An arginine in a loop of Arabidopsis thaliana S-protein homolog 4 marks the site considered here, together with a tryptophan, a short hydrophobic stretch and other charged residues of both signs. The binder is a 119-residue nanobody. All structures are computed, and every verdict on binding is a prediction drawn from a modeled interface, with nothing measured.

Target: QVKPGSDLKWSTLKSVVTITNRLGDGSTLKLHCKSADDDLGLKILAPNGSWSFKFRPSIVPGVTLFFCHFTWPGQSKWFNIYDDDRDGVRMGIPCIYCIWDIGKYGPCRFSEIDDAFNICYDWNGNRRS

Starting nanobody: DVQLVESGGGLVQAGGSLRLSCAASGFTFSSYTMYWGRQAPGKGREWVSGISRSGDRTVYAKSVKGRFTISRDNAKNTLYLQMNNLKPEDTALYYCARFGSGIIDDDYWGQGTQVTVSS

Computed backbone of the complex, before any changes:
């Protein structure tokens, strides 16, 4: 088998997820994100601390999924931080720069249209108003 | 070692059909998005069709949609491309590829199998 060079990729489009600790009570936020292809390891975010990662979504729509385990004192929560069915360029509320604030009641994603973190979900994955 | 070995190419008349196969080894086939690409003489490479790891989702280039069908058999570590209603512009070297998604984004592809469509 002959591996093509990296410059022969079918697509060069990449997306970025940014995660910020907005728990609001001075707690450190631990997070551990994975996909089918990658284990991104444990990250520890001080209050208002941020972490980002860049990735190449699958060319097959709806396939790419990054899920994260978030922990802080007394709490253990899961959330799909990138879901191509929700966040992909062909889907409902897309993002290339997917910017998330992690609060106690759930994650909120930045809306470029509203210039605000108002695309919010509860920890069961349901949209909050 | 990752290996992708294509077969099933050949000479066919316009309007005809061919089925390509790709035998995969050296990696966990069922864990990867796979695709077919092609390269005509003197032209750049183009994508043809892709398929999710389970086979439940597919995508096609506009030029082949409705004529080509991608499929996979994860028990046999094999990727397929059924090509119907072939046209002379489908003439190309067809190659099977493992799509590099996520953080590590390198694709792997085989040597290819030649498909020649005569008018």
């Amino acid at each position: 088998q002959v591996k093509p060079g990296s410059d022969l990729k079918w697509s060069t489009l990449k997306s970025v997820v940014t995660i910020t600790n907005r728990l609001g009570d001075g707690s450190t936020l631990k997070l551990h994100c994975k996909s089918a292809d990658d284990d991104l390891g444990l990250k520890i975010l001080a209050p208002n601390g941020s972490w980002s990662f860049k990735f190449r979504p699958s060319i097959v729509p709806g396939v790419t999924l990054f899920f994260c385990h978030f922990t802080w004192p007394g709490q253990s929560k899961w959330f799909n931080i990138y879901d191509d069915d929700r966040d992909g360029v062909r889907m409902g509320i897309p993002c290339i720069y997917c910017i998330w604030d992690i609060g106690k009641y759930g994650p909120c994603r930045f809306s470029e249209i509203d210039d605000a973190f108002n695309i919010c979900y509860d920890w069961n994955g349901n949209r909050r108003s | 070692d990752v290996q992708l070995v294509e077969s099933g190419g050949g000479l066919v008349q316009a309007g005809g059909s061919l089925r390509l196969s790709c035998a995969a080894s050296g990696f966990t086939f069922s864990s990867y998005t796979m695709y077919w690409g092609r390269q005509a003489p003197g032209k750049g490479r183009e994508w043809v069709s892709g398929i999710s790891r389970s086979g439940d989702r597919t995508v096609y280039a506009k030029s082949v949609k409705g004529r080509f069908t991608i499929s996979r058999d994860n028990a046999k570590n094999t990727l397929y491309l059924q090509m119907n209603n072939l046209k002379p512009e489908d003439t190309a070297l067809y190659y099977c590829a493992r799509f590099g998604s996520g953080i590590i984004d390198d694709d792997y592809w085989g040597q290819g199998t030649q498909v020649t469509v005569s008018s």

Numbering is sequential along each chain, not by an antibody scheme. Mutations are always in the binder, and each design is compared with the current lead, initially the starting nanobody.

Should R57K be avoided? In CDR2, R57 forms a salt bridge with target D85 and lies against target G62, hydrogen bonding to its backbone.

Prediction: Not necessarily; it is about neutral. Lysine keeps the positive charge, but the model cannot place it reliably. The lead stays.

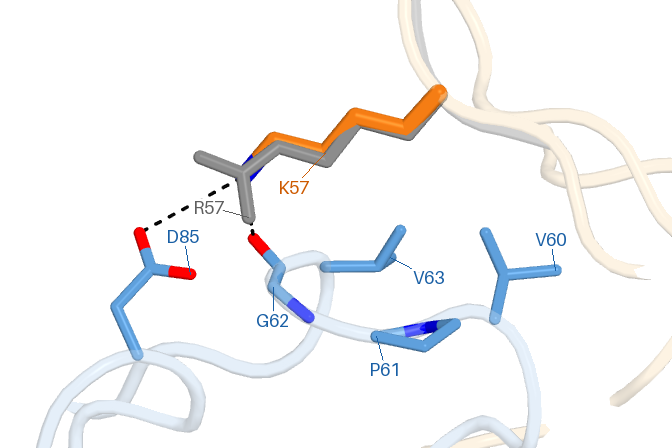
R57K near target V60, P61, G62, V63 and D85, with the old side chain gray, the new one orange and target residues blue. The close-ups each come from a single predicted structure, whose polar contacts are dashed; a bond that most other predictions lack is treated as absent in the text.

Can F99M be regarded as beneficial? F99, in CDR3, rests against target R56, S58 and I59.

Prediction: No, it is inconsequential for modeled binding. The pose is uncertain, though one nonpolar side chain may simply stand in for another.

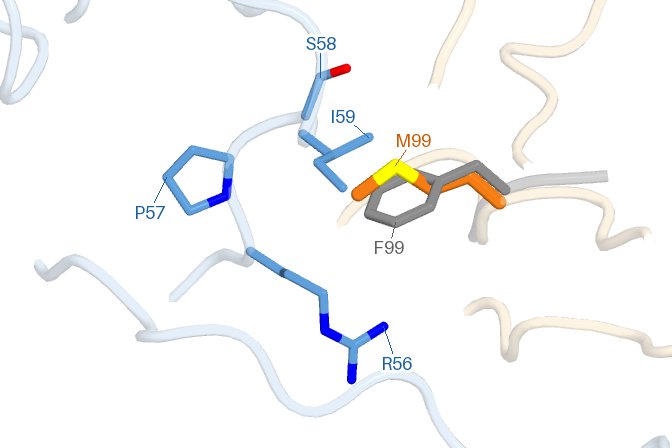
F99M beside target R56, P57, S58 and I59.

If the budget covers only predicted improvements, does R57K+V59A qualify? Binder R57 engages target G62 and D85, while its CDR2 neighbor V59 touches target V60 and P61.

Prediction: It doesn't; computed binding is flat. In a shifted pose, K57 keeps only the hydrogen bond to target G62, and A59 reaches only target V60. New contacts elsewhere, such as binder Y32 against target D37, may offset the losses.

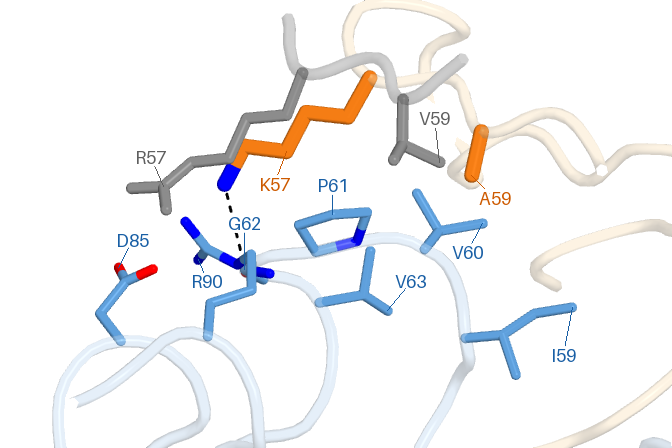
R57K+V59A with target I59 to V63, D85 and R90.

Would you expect R57K+F99D to loosen the binder's hold? R57 contacts target G62 and D85, and the F99 ring lies along target R56, S58 and I59.

Prediction: No, the modeled hold tightens greatly, and this becomes the current lead. K57 preserves the arginine's contacts, while D99 forms a salt bridge with target R56 and a hydrogen bond with target S58. Since R57K alone is neutral, the gain probably comes from aspartate, which complements these polar side chains.

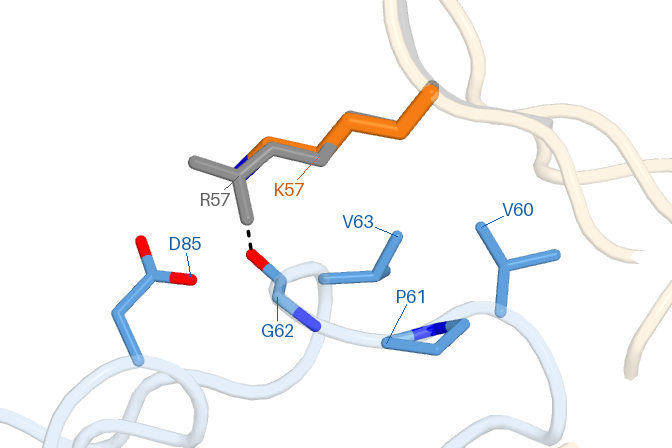
The R57K mutation of this pair, with target V60 to V63 and D85.

Is I103R predicted to bind less or more avidly than the current lead? In CDR3, I103 nestles against target D38, L40 and F66, and its backbone hydrogen bonds to that aspartate.

Prediction: Far less avidly. No reliable pose emerges, but a long, charged side chain plausibly suits the nonpolar leucine and phenylalanine poorly, even with an acid nearby.

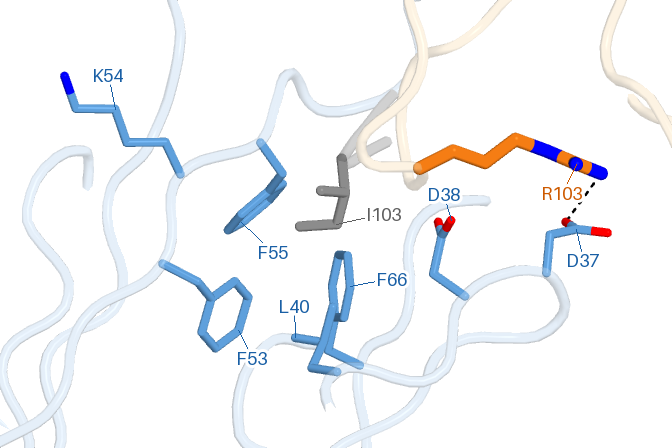
I103R among target D37, D38, L40, F53, F55 and F66.

Is D105P a mutation to avoid? D105, in CDR3, makes salt bridges with target K9, K14 and R56, plus a hydrogen bond from its backbone to that K9.

Prediction: Not necessarily; on this lead it is about neutral, and it is not kept. Proline has neither a charge nor a backbone NH, and merely leans on target K14 and R56. The pose shifts, and new hydrogen bonds from binder Y35 and R45 to the target backbone may compensate.

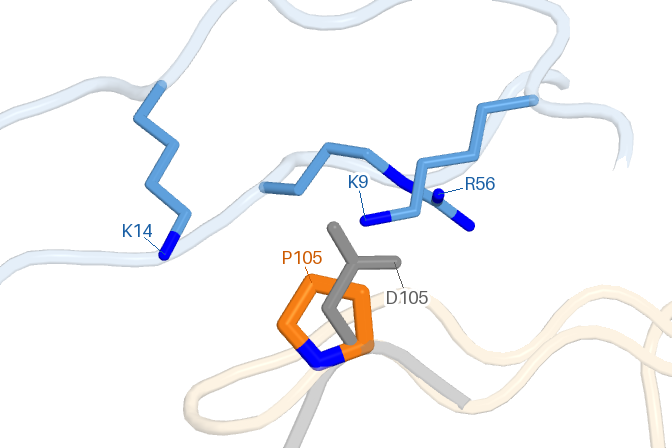
D105P with target K9, K14 and R56.

Can I51W be counted as helpful for engaging the target? I51, in CDR2, only grazes target V60.

Prediction: No, it is highly detrimental to modeled binding. The pose is too uncertain for contacts to explain why. This position usually faces into the antibody fold, so a bulky tryptophan might distort CDR2.

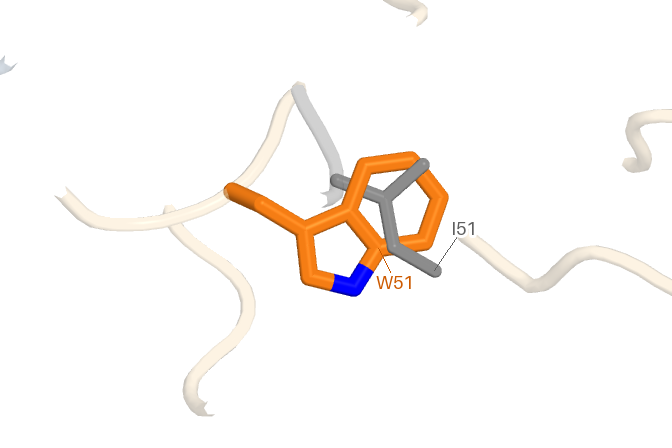
I51W, with the old binder laid onto the new pose and no target residue close enough to draw.

With funds only for expected gains, does I104K make the cut? I104, in CDR3, has marginal contact with target D38.

Prediction: It qualifies; computed binding goes up, and this is now the current lead. K104 also hardly touches target D38, so direct contacts do not explain the gain. Longer-range attraction to that acidic loop is one possibility.

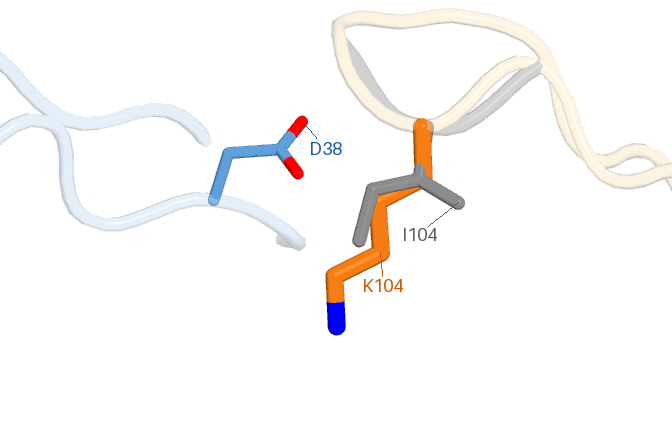
I104K near target D38.

Would you expect D105P to loosen the hold now that the binder carries K104? D105 still pairs with target K9, K14 and R56.

Prediction: Yes, the modeled hold loosens. P105 again touches target K14 and R56 without salt bridges, and new contacts, including binder Y95 against target W10, apparently fail to make up the difference. A mutation tolerated in one background can be costly in another.

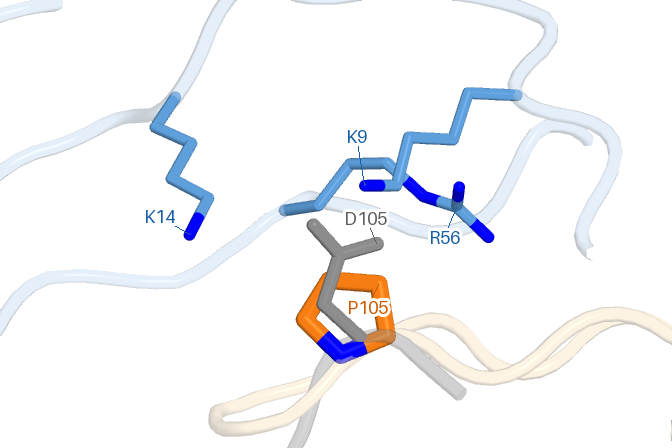
D105P in the K104 binder, with target K9, K14 and R56.

Does the model have G102H+D105W binding less or more avidly? G102, in CDR3, shares a backbone-to-backbone hydrogen bond with target R56, one of the basic partners of binder D105.

Prediction: Far less avidly. H102 keeps the backbone bond and adds packing against target R56 and S58, while W105 covers the basic residues without pairing their charges. Binder K57 also loses its bond to target G62. Lost charge and added bulk may both matter, and neither mutation can be singled out.

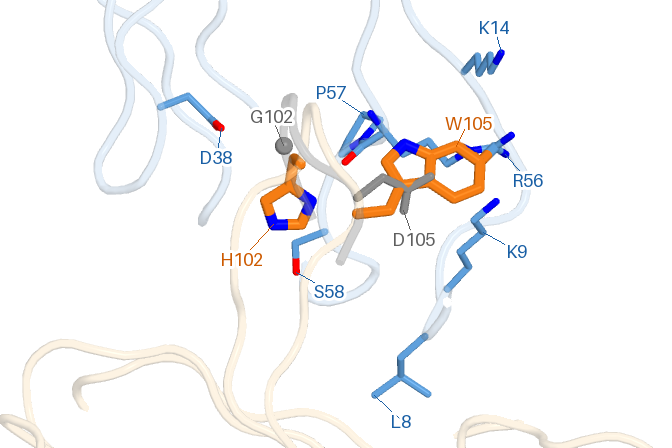
G102H+D105W with target K9, K14, D38, R56 and S58.

Should I103L+K104I be avoided? I103 sits against target D38, L40 and F66, while K104 just brushes the same aspartate.

Prediction: Yes, computed binding drops. L103 trades target F66 for F53 and loses its backbone bond to target D38. However, K104I undoes an earlier gain, so the leucine need not be responsible.

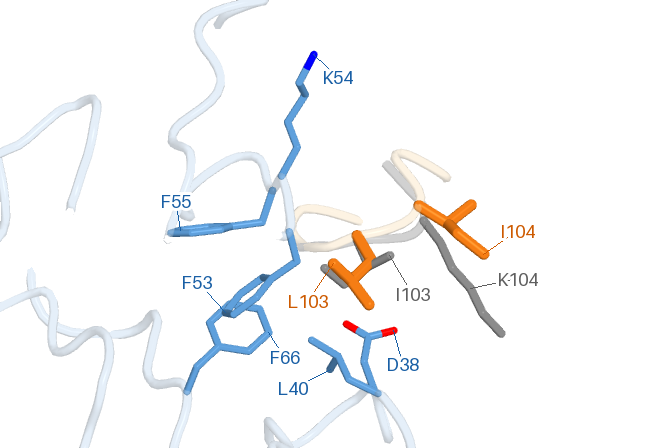
I103L+K104I with target D38, L40, F53, F55 and F66.

Can D99F+D105P be considered beneficial? In the current lead's model, D99 only skims target R56 and S58, while D105 bridges to target K9, K14 and R56.

Prediction: No, the pair is detrimental to modeled binding. The pose shifts, with F99 touching target S11 and R56 through I59, and P105 only target R56. That broad nonpolar contact seems not to replace the missing charges, though D105P alone also hurts this lead, leaving the share of D99F unclear.

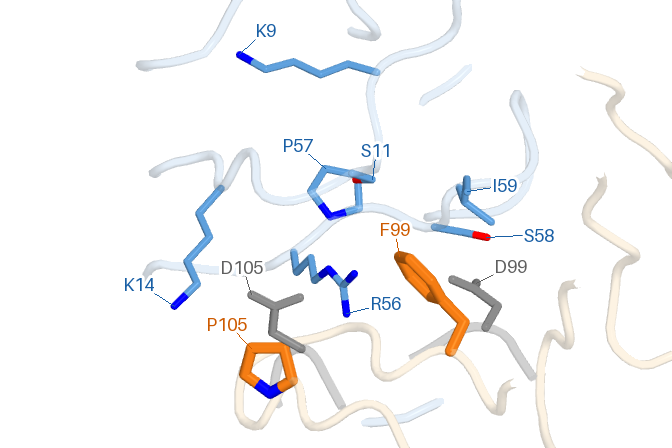
D99F+D105P with target K9, S11, K14 and R56 to I59.

On a budget reserved for predicted improvements, does K57M qualify? K57 lies against target G62 and hydrogen bonds to its backbone.

Prediction: It doesn't; computed binding goes down. M57 makes only glancing contact with target V60 through V63. Unlike lysine and arginine, methionine has no side-chain hydrogen bond donor, which probably accounts for the loss.

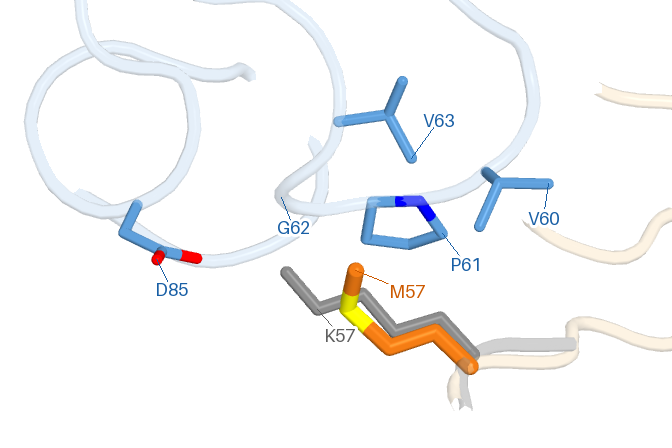
K57M with target V60 to V63 and D85.

Would you expect Y35L to weaken the grip? Y35, in CDR1, contacts target W10 and I59, and hydrogen bonds to target S58 and the I59 backbone.

Prediction: No, the modeled grip tightens slightly, making this the current lead. L35 gives up the hydrogen bonds but keeps both nonpolar partners, and binder A97 now reaches target W10. The smaller side chain may let that tryptophan settle more snugly.

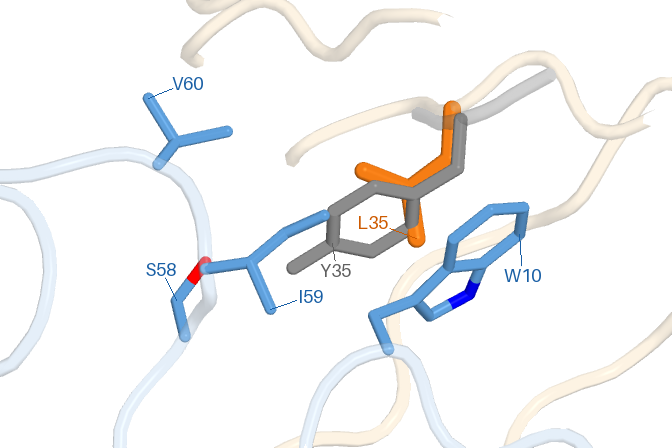
Y35L with target W10, S58, I59 and V60.

Is A97L+D105E expected to bind less or more avidly than the current lead? A97, at the base of CDR3, touches target W10, and D105 pairs with target K9, K14 and R56.

Prediction: Less avidly. L97 reaches target L8 as well as W10, but E105 retains only target K14. Glutamate's extra carbon may misplace the charge, or leucine may crowd the interface; this design cannot separate the two.

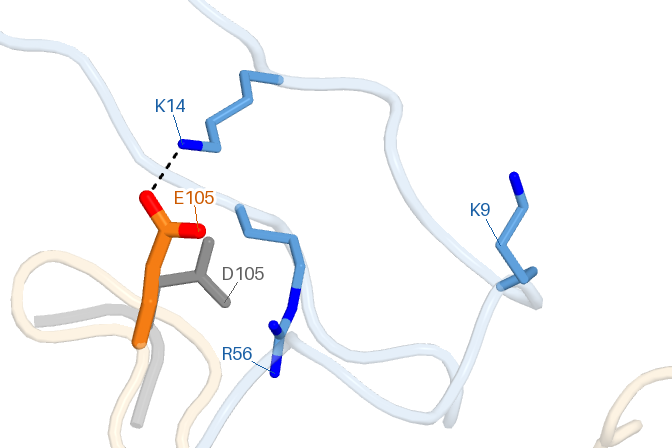
The D105E mutation of this pair, with target K9, K14 and R56.

Is I103V best avoided? I103 fits against target D38, L40 and F66, with its backbone bonded to the aspartate.

Prediction: Not necessarily; it is about neutral, and the lead keeps isoleucine. V103 preserves all those contacts, suggesting that a smaller beta-branched hydrophobic residue can do the same job.

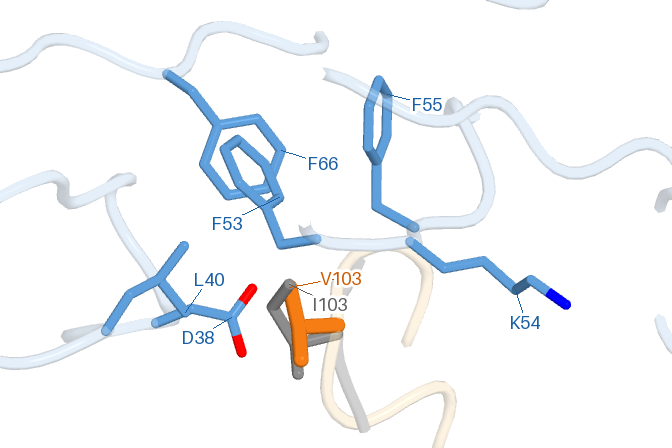
I103V with target D38, L40, F53, F55 and F66.

Can G102D be regarded as good for engaging the target? G102 holds target R56 through the two backbones alone.

Prediction: No, modeled binding suffers greatly. D102 keeps that bond, touches target R56 and F66 and hydrogen bonds to target T64, yet binder L35 and A97 both lose target W10. A side chain here may force CDR3 into a shape that spoils packing elsewhere.

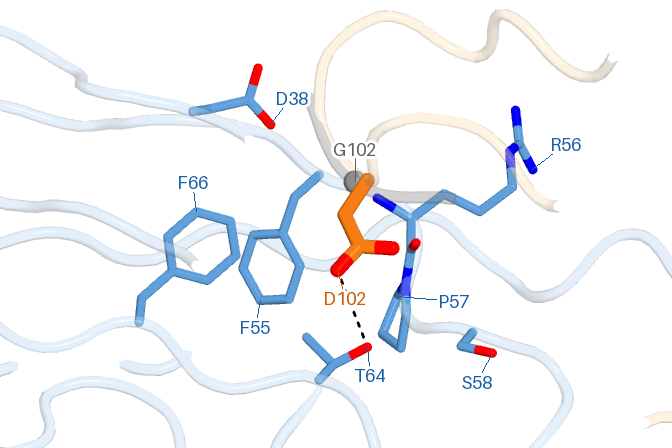
G102D with target D38, R56, S58, T64 and F66.

If only expected gains are worth paying for, does D99T qualify? In the current lead, D99 hydrogen bonds to target S58.

Prediction: It doesn't; computed binding falls sharply. T99 loses that bond and scarcely reaches target W10 and I59, while binder A97 and S101 lose their packing on target W10 and R56, respectively. Like phenylalanine and methionine, threonine lacks the negative charge that seems to suit this spot.

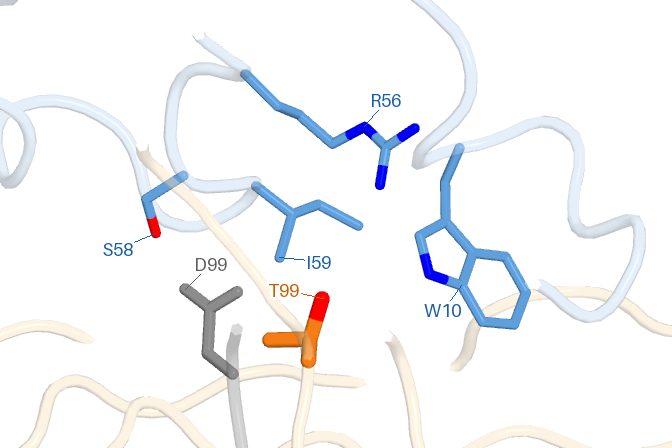
D99T with target W10, R56, S58 and I59.

The best design overall is Y35L+R57K+F99D+I104K. It is predicted to bind far better than the start, with moderate confidence in its modeled interface.

Final nanobody: DVQLVESGGGLVQAGGSLRLSCAASGFTFSSYTMLWGRQAPGKGREWVSGISRSGDKTVYAKSVKGRFTISRDNAKNTLYLQMNNLKPEDTALYYCARDGSGIKDDDYWGQGTQVTVSS

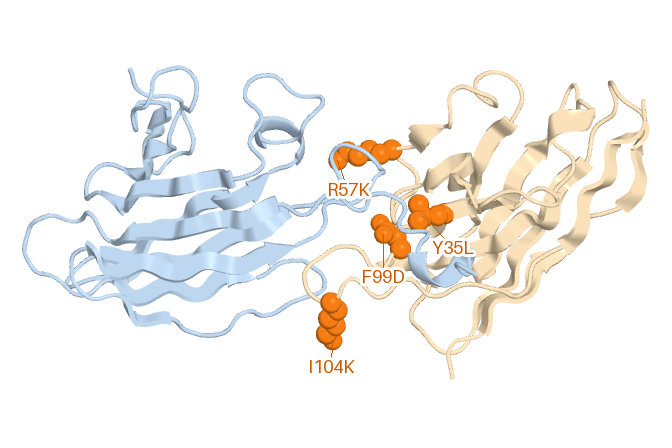
The final complex, with the target pale blue, the binder pale orange and side chains that differ from the start as orange spheres.

The predictions favor an acidic CDR3 facing the target's basic residues. Binder D99 sits by target S58 and R56, binder D105 spans target K9, K14 and R56, and binder D107, never varied, also pairs with that arginine. They favor glycine at binder position 102, isoleucine or valine at 103 against target L40 and F66, and lysine over isoleucine at 104. Outside CDR3, binder position 57 does best with a donor such as lysine or arginine for the target G62 backbone. Leucine is slightly preferred at binder position 35, where it joins W47, A97 and W109 around target W10.

The predictions argue against uncharged residues at binder position 99, aspartate at 102, arginine at 103, tryptophan at 51 and methionine at 57. No design that replaces binder D105 improves on its lead, so aspartate remains the favored choice there.